The target was bacterial inosine-5'-monophosphate dehydrogenase.

Target sequence: MQSTTVKDWMKDLVVFINPDATVTEGLALMRHRYSDSLIIEKTSDNAAYGIVTSIDISDKIVAQGKNPAETKMRELMVSPVITVPLNMVIGECADLMLKHHIHHLPVADNSGNIVGMISSSDFLVVAEAMGTNFKERSLH

Starting minibinder sequence: SSISFADLEAMSDEELEEDMDEIIDELKAAMRDPDADEEEISYLIYVLIQFILAYQERMQERAEQQ

Co-folded model of the target and the binder:
Amino acid sequence: MQSTTVKDWMKDLVVFINPDATVTEGLALMRHRYSDSLIIEKTSDNAAYGIVTSIDISDKIVAQGKNPAETKMRELMVSPVITVPLNMVIGECADLMLKHHIHHLPVADNSGNIVGMISSSDFLVVAEAMGTNFKERSLH
Amino acid sequence: SSISFADLEAMSDEELEEDMDEIIDELKAAMRDPDADEEEISYLIYVLIQFILAYQERMQERAEQQ
Repeated sequence: MQSTTVKDWMKDLVVFINPDATVTEGLALMRHRYSDSLIIEKTSDNAAYGIVTSIDISDKIVAQGKNPAETKMRELMVSPVITVPLNMVIGECADLMLKHHIHHLPVADNSGNIVGMISSSDFLVVAEAMGTNFKERSLH
Repeated sequence: SSISFADLEAMSDEELEEDMDEIIDELKAAMRDPDADEEEISYLIYVLIQFILAYQERMQERAEQQ
């Protein structure tokens, strides 16, 4: 049976970073872990997770001429993060992404722990593999 | 051809595949374009997901029919 839920489509490698880390440290971590998003950890002062994407950094830091070495992740994160449960069907997930204009959805378990991520790059990878198969068949 | 929200069930395999290739190309272009509208990117992702799900359903149905 083909998978139709968030659990079946998510990546279970989630990259976390401290809200007081610099944007430079965030960029290095994204590069090292091959991730275009970071989950900003909860702290005693901030009880909600946040999220930062590589597009956020490009738009908020690079395009605005800010110094990433002097800017903290908490300054550009979106918090609280919108999450989805493991058992949500992918169609509902797509509706949420469209409604909120978001491309990265962290996945939370029943305890609120972040256990995975669904992102636009995951869907694009799947679609590119399917598209490669289409082109291969068409050309032959 | 331009992407339309037609009845996906009515599309031929060739139509679905061709439209999916166009969506992939448009999405990749939009993701590289610094001026691209985030709402447009979100819409393209949504449409792409719908096409992926429709294609997977067809493949599952064919595998179950013997």

All structures and binding outcomes were computed, not measured.

## Round 1: L48A

Carrying L48A, the binder was predicted to attach less firmly than the starting design, which remained the incumbent. L48, in binder helix 3, had rested against target L124 and A127, and the variant could not be placed reliably. Alanine was probably too short to fill this hydrophobic space.

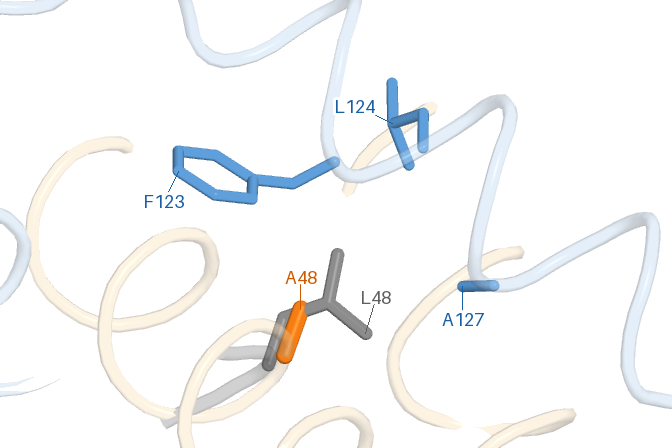
L48A beside target F123, L124 and A127, with the old side chain gray, the new one orange and target residues blue. Throughout, dashed lines are the polar contacts of just the one model drawn; some don't hold up in repeat predictions, and the text doesn't count them.

## Round 2: D21G

The D21G variant was expected to bind about as strongly as the incumbent and was not kept. D21, in binder helix 2, had only grazed target G131, F134 and K135, and glycine made no lasting contact. The aspartate apparently contributed little.

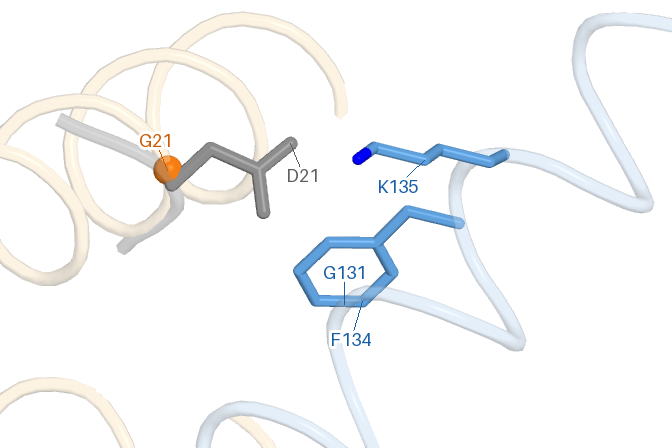
D21G beside target G131, F134 and K135.

## Round 3: E17D, K28R and Y46I

Adding E17D, K28R and Y46I weakened predicted binding, and the set was discarded. In binder helix 2, E17 and K28 had formed salt bridges with target R137 and E128, respectively, while Y46 in helix 3 lay against target A94 and L98. The variant had no dependable bound structure. A shorter acid or the loss of the aromatic ring could have been responsible, but the changes were not separated.

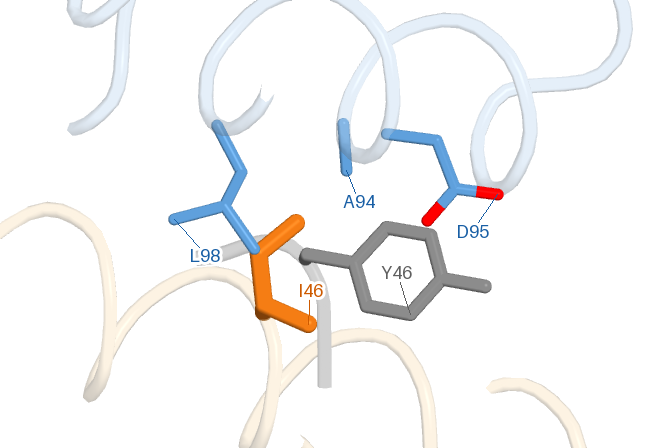
Y46I beside target A94, D95 and L98.

## Round 4: R62E

With R62E, the binder was predicted to attach with about equal firmness, and the incumbent stood. Neither residue at this position, late in binder helix 3, touched the target consistently. Elsewhere, binder E17 lost its salt bridge to target R137, perhaps offset by new packing of binder I24 and Q56 against target L124 and M130, respectively.

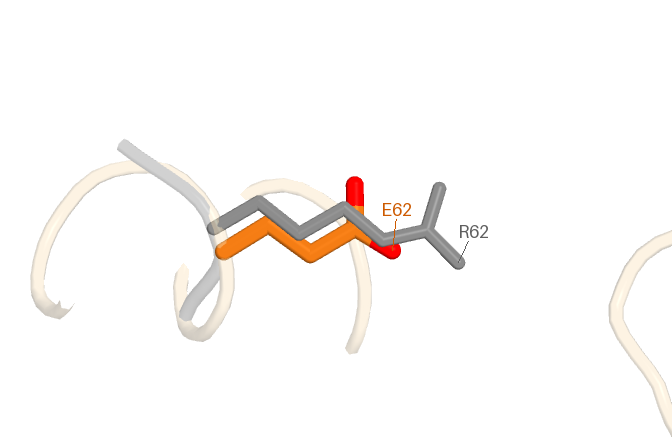
R62E, with no target residue near enough to be drawn.

## Round 5: K28R, I45S and R58V

The variant combining K28R, I45S and R58V was predicted to bind more strongly and became the incumbent. In binder helix 3, I45 had leaned on target H103 and S120, whereas serine hydrogen-bonded to S120 and met target F123. Binder R28 preserved the salt bridge to target E128, and position 58 stayed clear of the interface.

Binder L27 also gained contact with target L124, and binder M31 with target S120 and S121. Binder E38 moved away from the like-charged target D59, although binder S42 lost its hydrogen bond to target H103. A small hydroxyl side chain plausibly suited the polar S120 and let the helices settle, but no change could be credited alone.

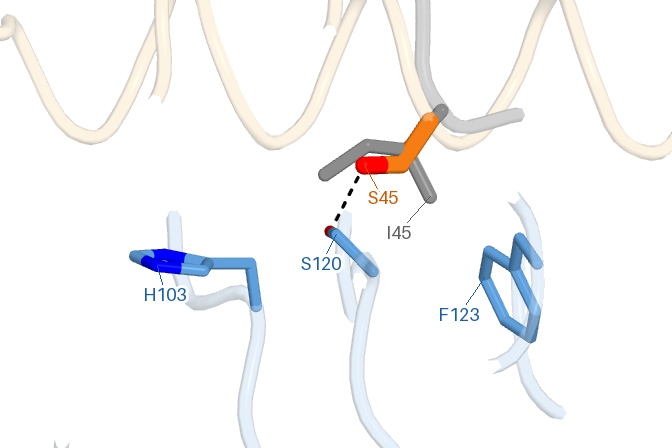
I45S beside target H103, S120 and F123.

## Round 6: S42L

Introducing S42L made computed binding weaker, so serine stayed. S42, in binder helix 3, had touched target H101, and leucine additionally reached L98, I102 and H103. However, binder L48 lost its packing against target F123 and L124, suggesting that the extra bulk pushed the helix away from more valuable contacts.

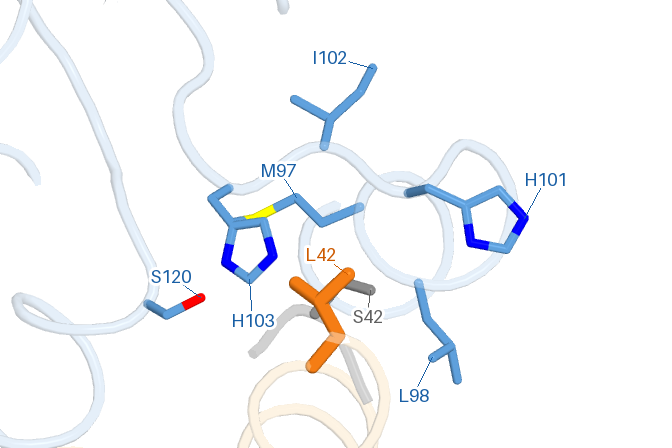
S42L beside target L98, H101, I102 and H103.

## Round 7: E39D, I52V and L53K

Carrying E39D, I52V and L53K, the binder was expected to attach far less firmly, and the changes were dropped. All lay in helix 3, where E39 had met target H101, I52 had nestled among target W9, A127 and M130, and L53 had brushed target G91. No reliable complex emerged. Trimming a hydrophobic anchor and placing a charge near a nonpolar surface were both possible causes.

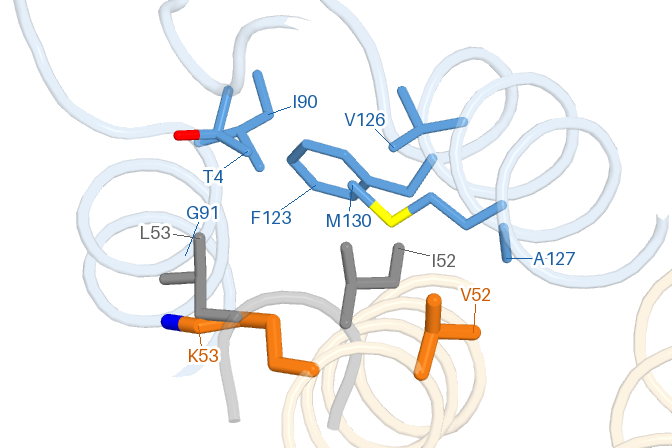
I52V and L53K beside target I90, G91, A127 and M130.

## Round 8: A36T

The A36T variant was modelled as binding about as strongly as the incumbent and was set aside. A36, in a binder loop, had made glancing contact with target I55, which threonine did not maintain. Binder I24 regained contact with target E128, with no evident net benefit.

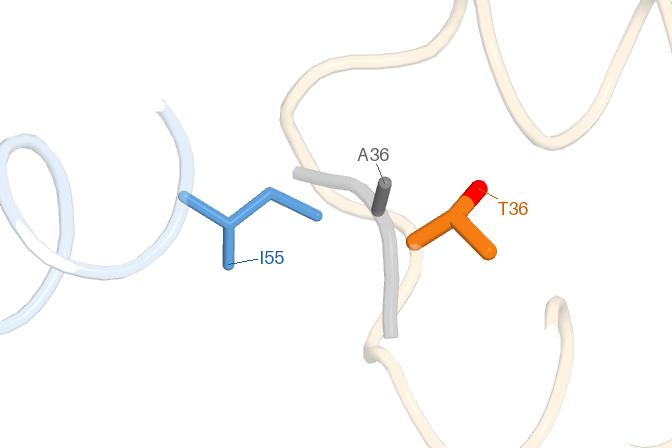
A36T beside target I55.

## Round 9: Y46R

Adding Y46R made predicted binding far weaker, and tyrosine was retained. In binder helix 3, it had covered target A94, D95 and L98, and the variant's placement was uncertain. Although arginine could in principle pair with D95, its flexible, charged side chain was probably a poor substitute for a broad ring against this target helix.

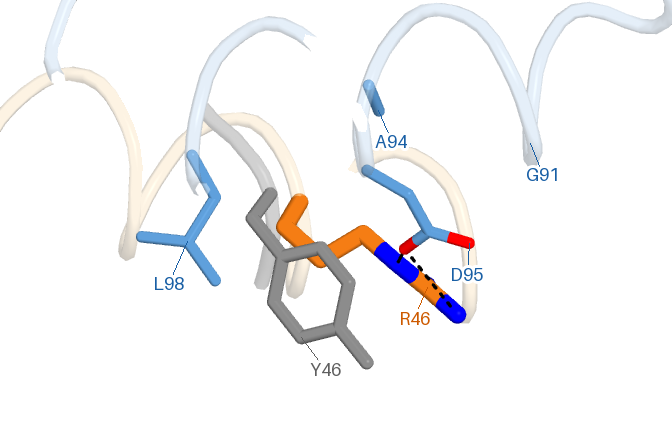
Y46R beside target G91, A94, D95 and L98.

## Round 10: E38D

With E38D, the binder was expected to hold the target about as firmly, so the incumbent was unchanged. Both acids, early in binder helix 3, hydrogen-bonded to target H103. Aspartate exchanged packing against target I55 for packing against H103 and sat near the negative charge of target D56. The preserved hydrogen bond may explain the tolerance.

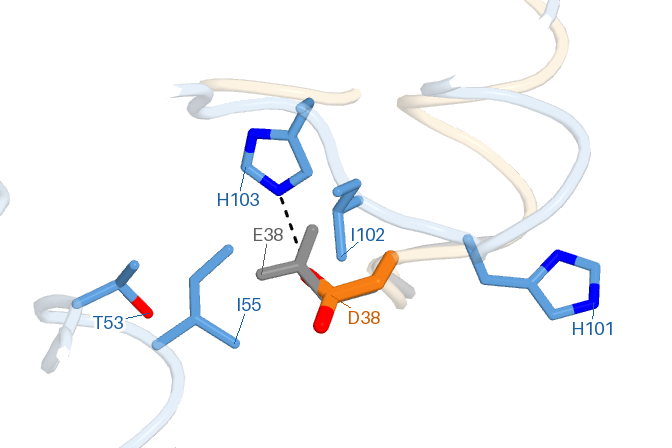
E38D beside target I55, H101 and H103.

## Round 11: I24L, R28F and I41K

The variant with I24L, R28F and I41K was predicted to bind far less strongly and was rejected. Binder I24 had fitted against target L124 and A127, binder R28 had paired with target E128, and binder I41 had adjoined target H103. The variant lacked a trustworthy bound arrangement. Phenylalanine could not preserve the salt bridge, and lysine may have been costly to bury, but their separate effects were unknown.

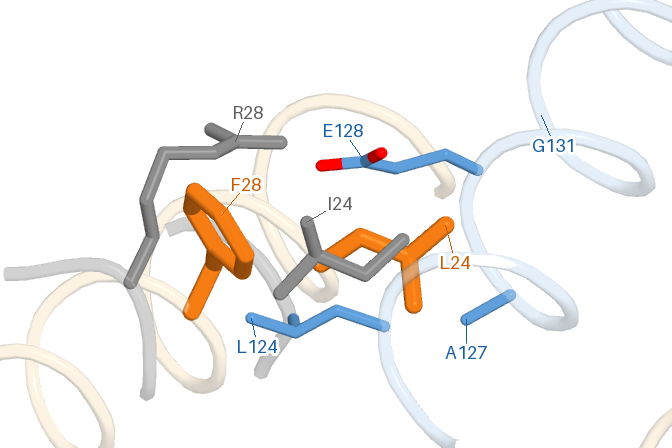
I24L and R28F, overlaid on the earlier design's pose, beside target L124, A127 and E128.

## Round 12: Y55A

Introducing Y55A tightened predicted binding, and the change was carried forward. The tyrosine in binder helix 3 had pressed against target M130 and F134, which alanine scarcely reached. In helix 2, binder L16 gained contact with F134, and binder E17 switched its salt bridge from target R137 to K135. Removing the ring may have let helix 2 fit this end of the site better.

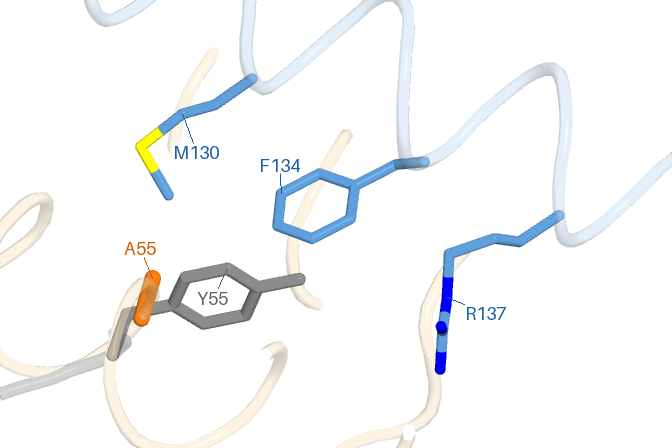
Y55A beside target M130, F134 and R137.

## Round 13: E14L

Carrying E14L, the binder attached with about equal computed firmness, and the change was not adopted. Neither side chain at this helix 2 position engaged the target steadily, so the added hydrophobic surface presumably had no partner. Binder Q60 lost contact with target M1 at no apparent cost.

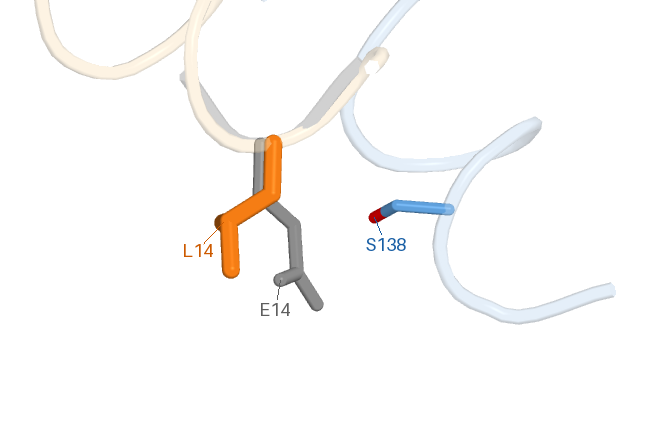
E14L beside target S138.

## Round 14: I49V

The I49V variant was predicted to bind far more strongly and became the incumbent. Valine, in binder helix 3, kept the contacts with target I90, A94 and F123 but gave up W9. Binder E38 also ceased to lie near the like-charged target D56. The smaller branched side chain may have fitted this hydrophobic patch with less crowding, though the contacts did not explain so large a gain.

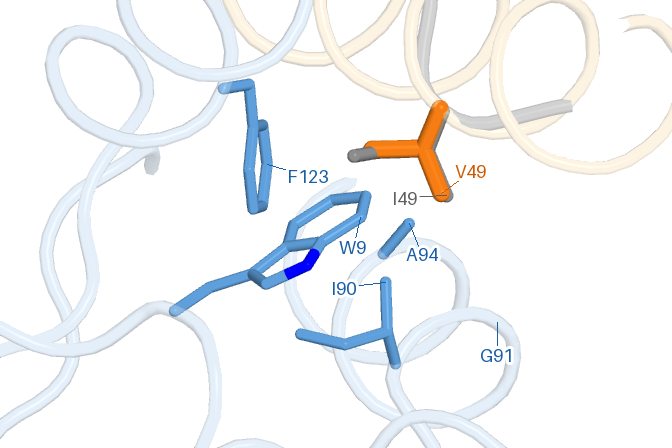
I49V beside target W9, I90, A94 and F123.

## Round 15: E38K, Q56N and M59A

Adding E38K, Q56N and M59A, all in binder helix 3, made modelled binding far weaker, and none was kept. K38 formed a salt bridge with target D56 but lacked the hydrogen bond to target H103. The shorter N56 only skimmed target M130, and A59 lost methionine's contact with target F134. Losses at both ends of the helix seemingly outweighed the new charge pair.

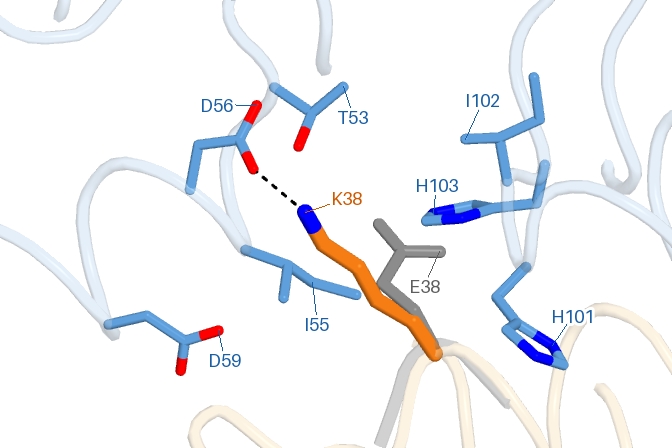
E38K beside target I55, D56, D59 and H103.

## Round 16: L27V, V49I and M59I

With L27V, V49I and M59I, the binder was expected to attach far less firmly, and the incumbent stood. Binder V27 still met target L124, binder I49 retained valine's partners, and binder I59 reached target M130 as well as F134. However, binder M20, A36 and Y46 lost contact with target F134, I55 and D95, respectively. Reversal of the favorable I49V change was a likely contributor, although this round did not isolate it.

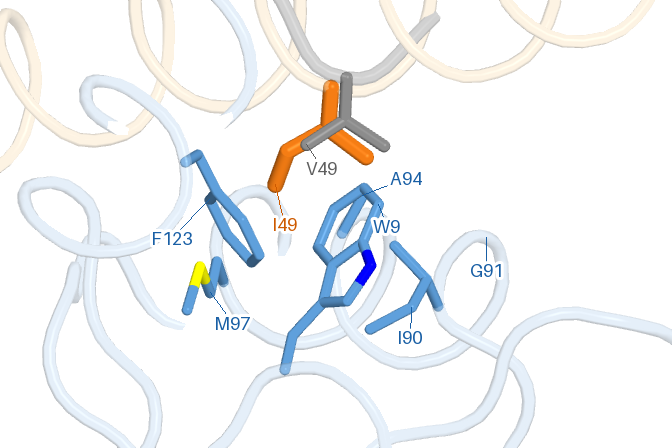
V49I beside target W9, I90, A94 and F123.

## Round 17: R62E

The R62E variant of the current incumbent was predicted to bind less strongly and was discarded. Glutamate replaced a like-charge pairing with a salt bridge to target R137, yet binder R28 lost its packing against target L124. Binder L27 and Q60 gained contacts with target S120 and M1, so the contacts offered no clear explanation. The same change had been neutral in round 4, suggesting that its effect depended on the surrounding sequence.

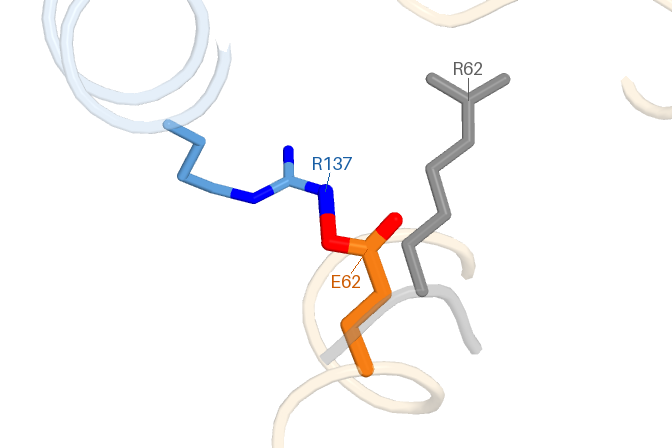
R62E beside target R137.

## Final design and target preferences

The best design emerged in round 14 and carried K28R, I45S, I49V, Y55A and R58V. It was predicted to bind far more strongly than the starting design, with a confidently modelled interface.

Final binder sequence: SSISFADLEAMSDEELEEDMDEIIDELRAAMRDPDADEEEISYLSYVLVQFILAAQEVMQERAEQQ

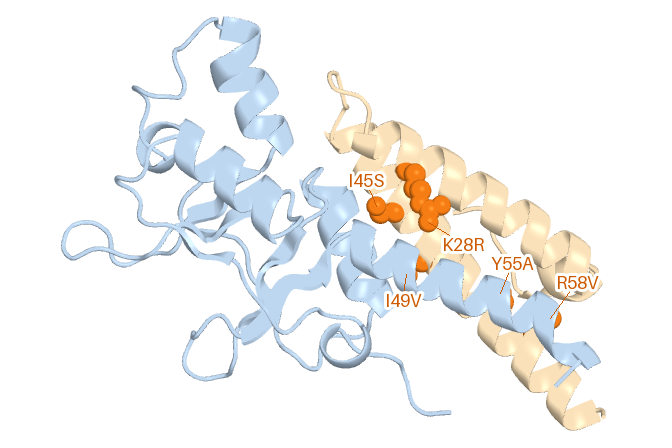
The final complex, with the target pale blue, the binder pale orange and side chains that differ from the start as orange spheres.

The predictions favored a hydrophobic face on binder helix 3: an aromatic Y46 against target A94, D95 and L98, leucine at 48 against target F123, L124 and A127, and a compact valine at 49 against target I90, A94 and F123. Binder I52 extended this face toward target W9 and M130, while the nonpolar L16, M20, I24, L27 and M31 of helix 2 lined the target from S120 to F134. Alanine was preferred to tyrosine at binder position 55.

The favored polar contacts were an acid at binder position 38 for target H103, serine at 45 for target S120, and a positive residue at 28 for target E128. Support for positions 28, 45 and 52 came only from combined changes.

The predictions argued against adding bulk at binder positions 42, 49 and 55, truncating L48, or replacing the Y46 ring with arginine. Overall, they favored side chains sized to the available space, and extra contacts or a new salt bridge did not ensure tighter predicted binding.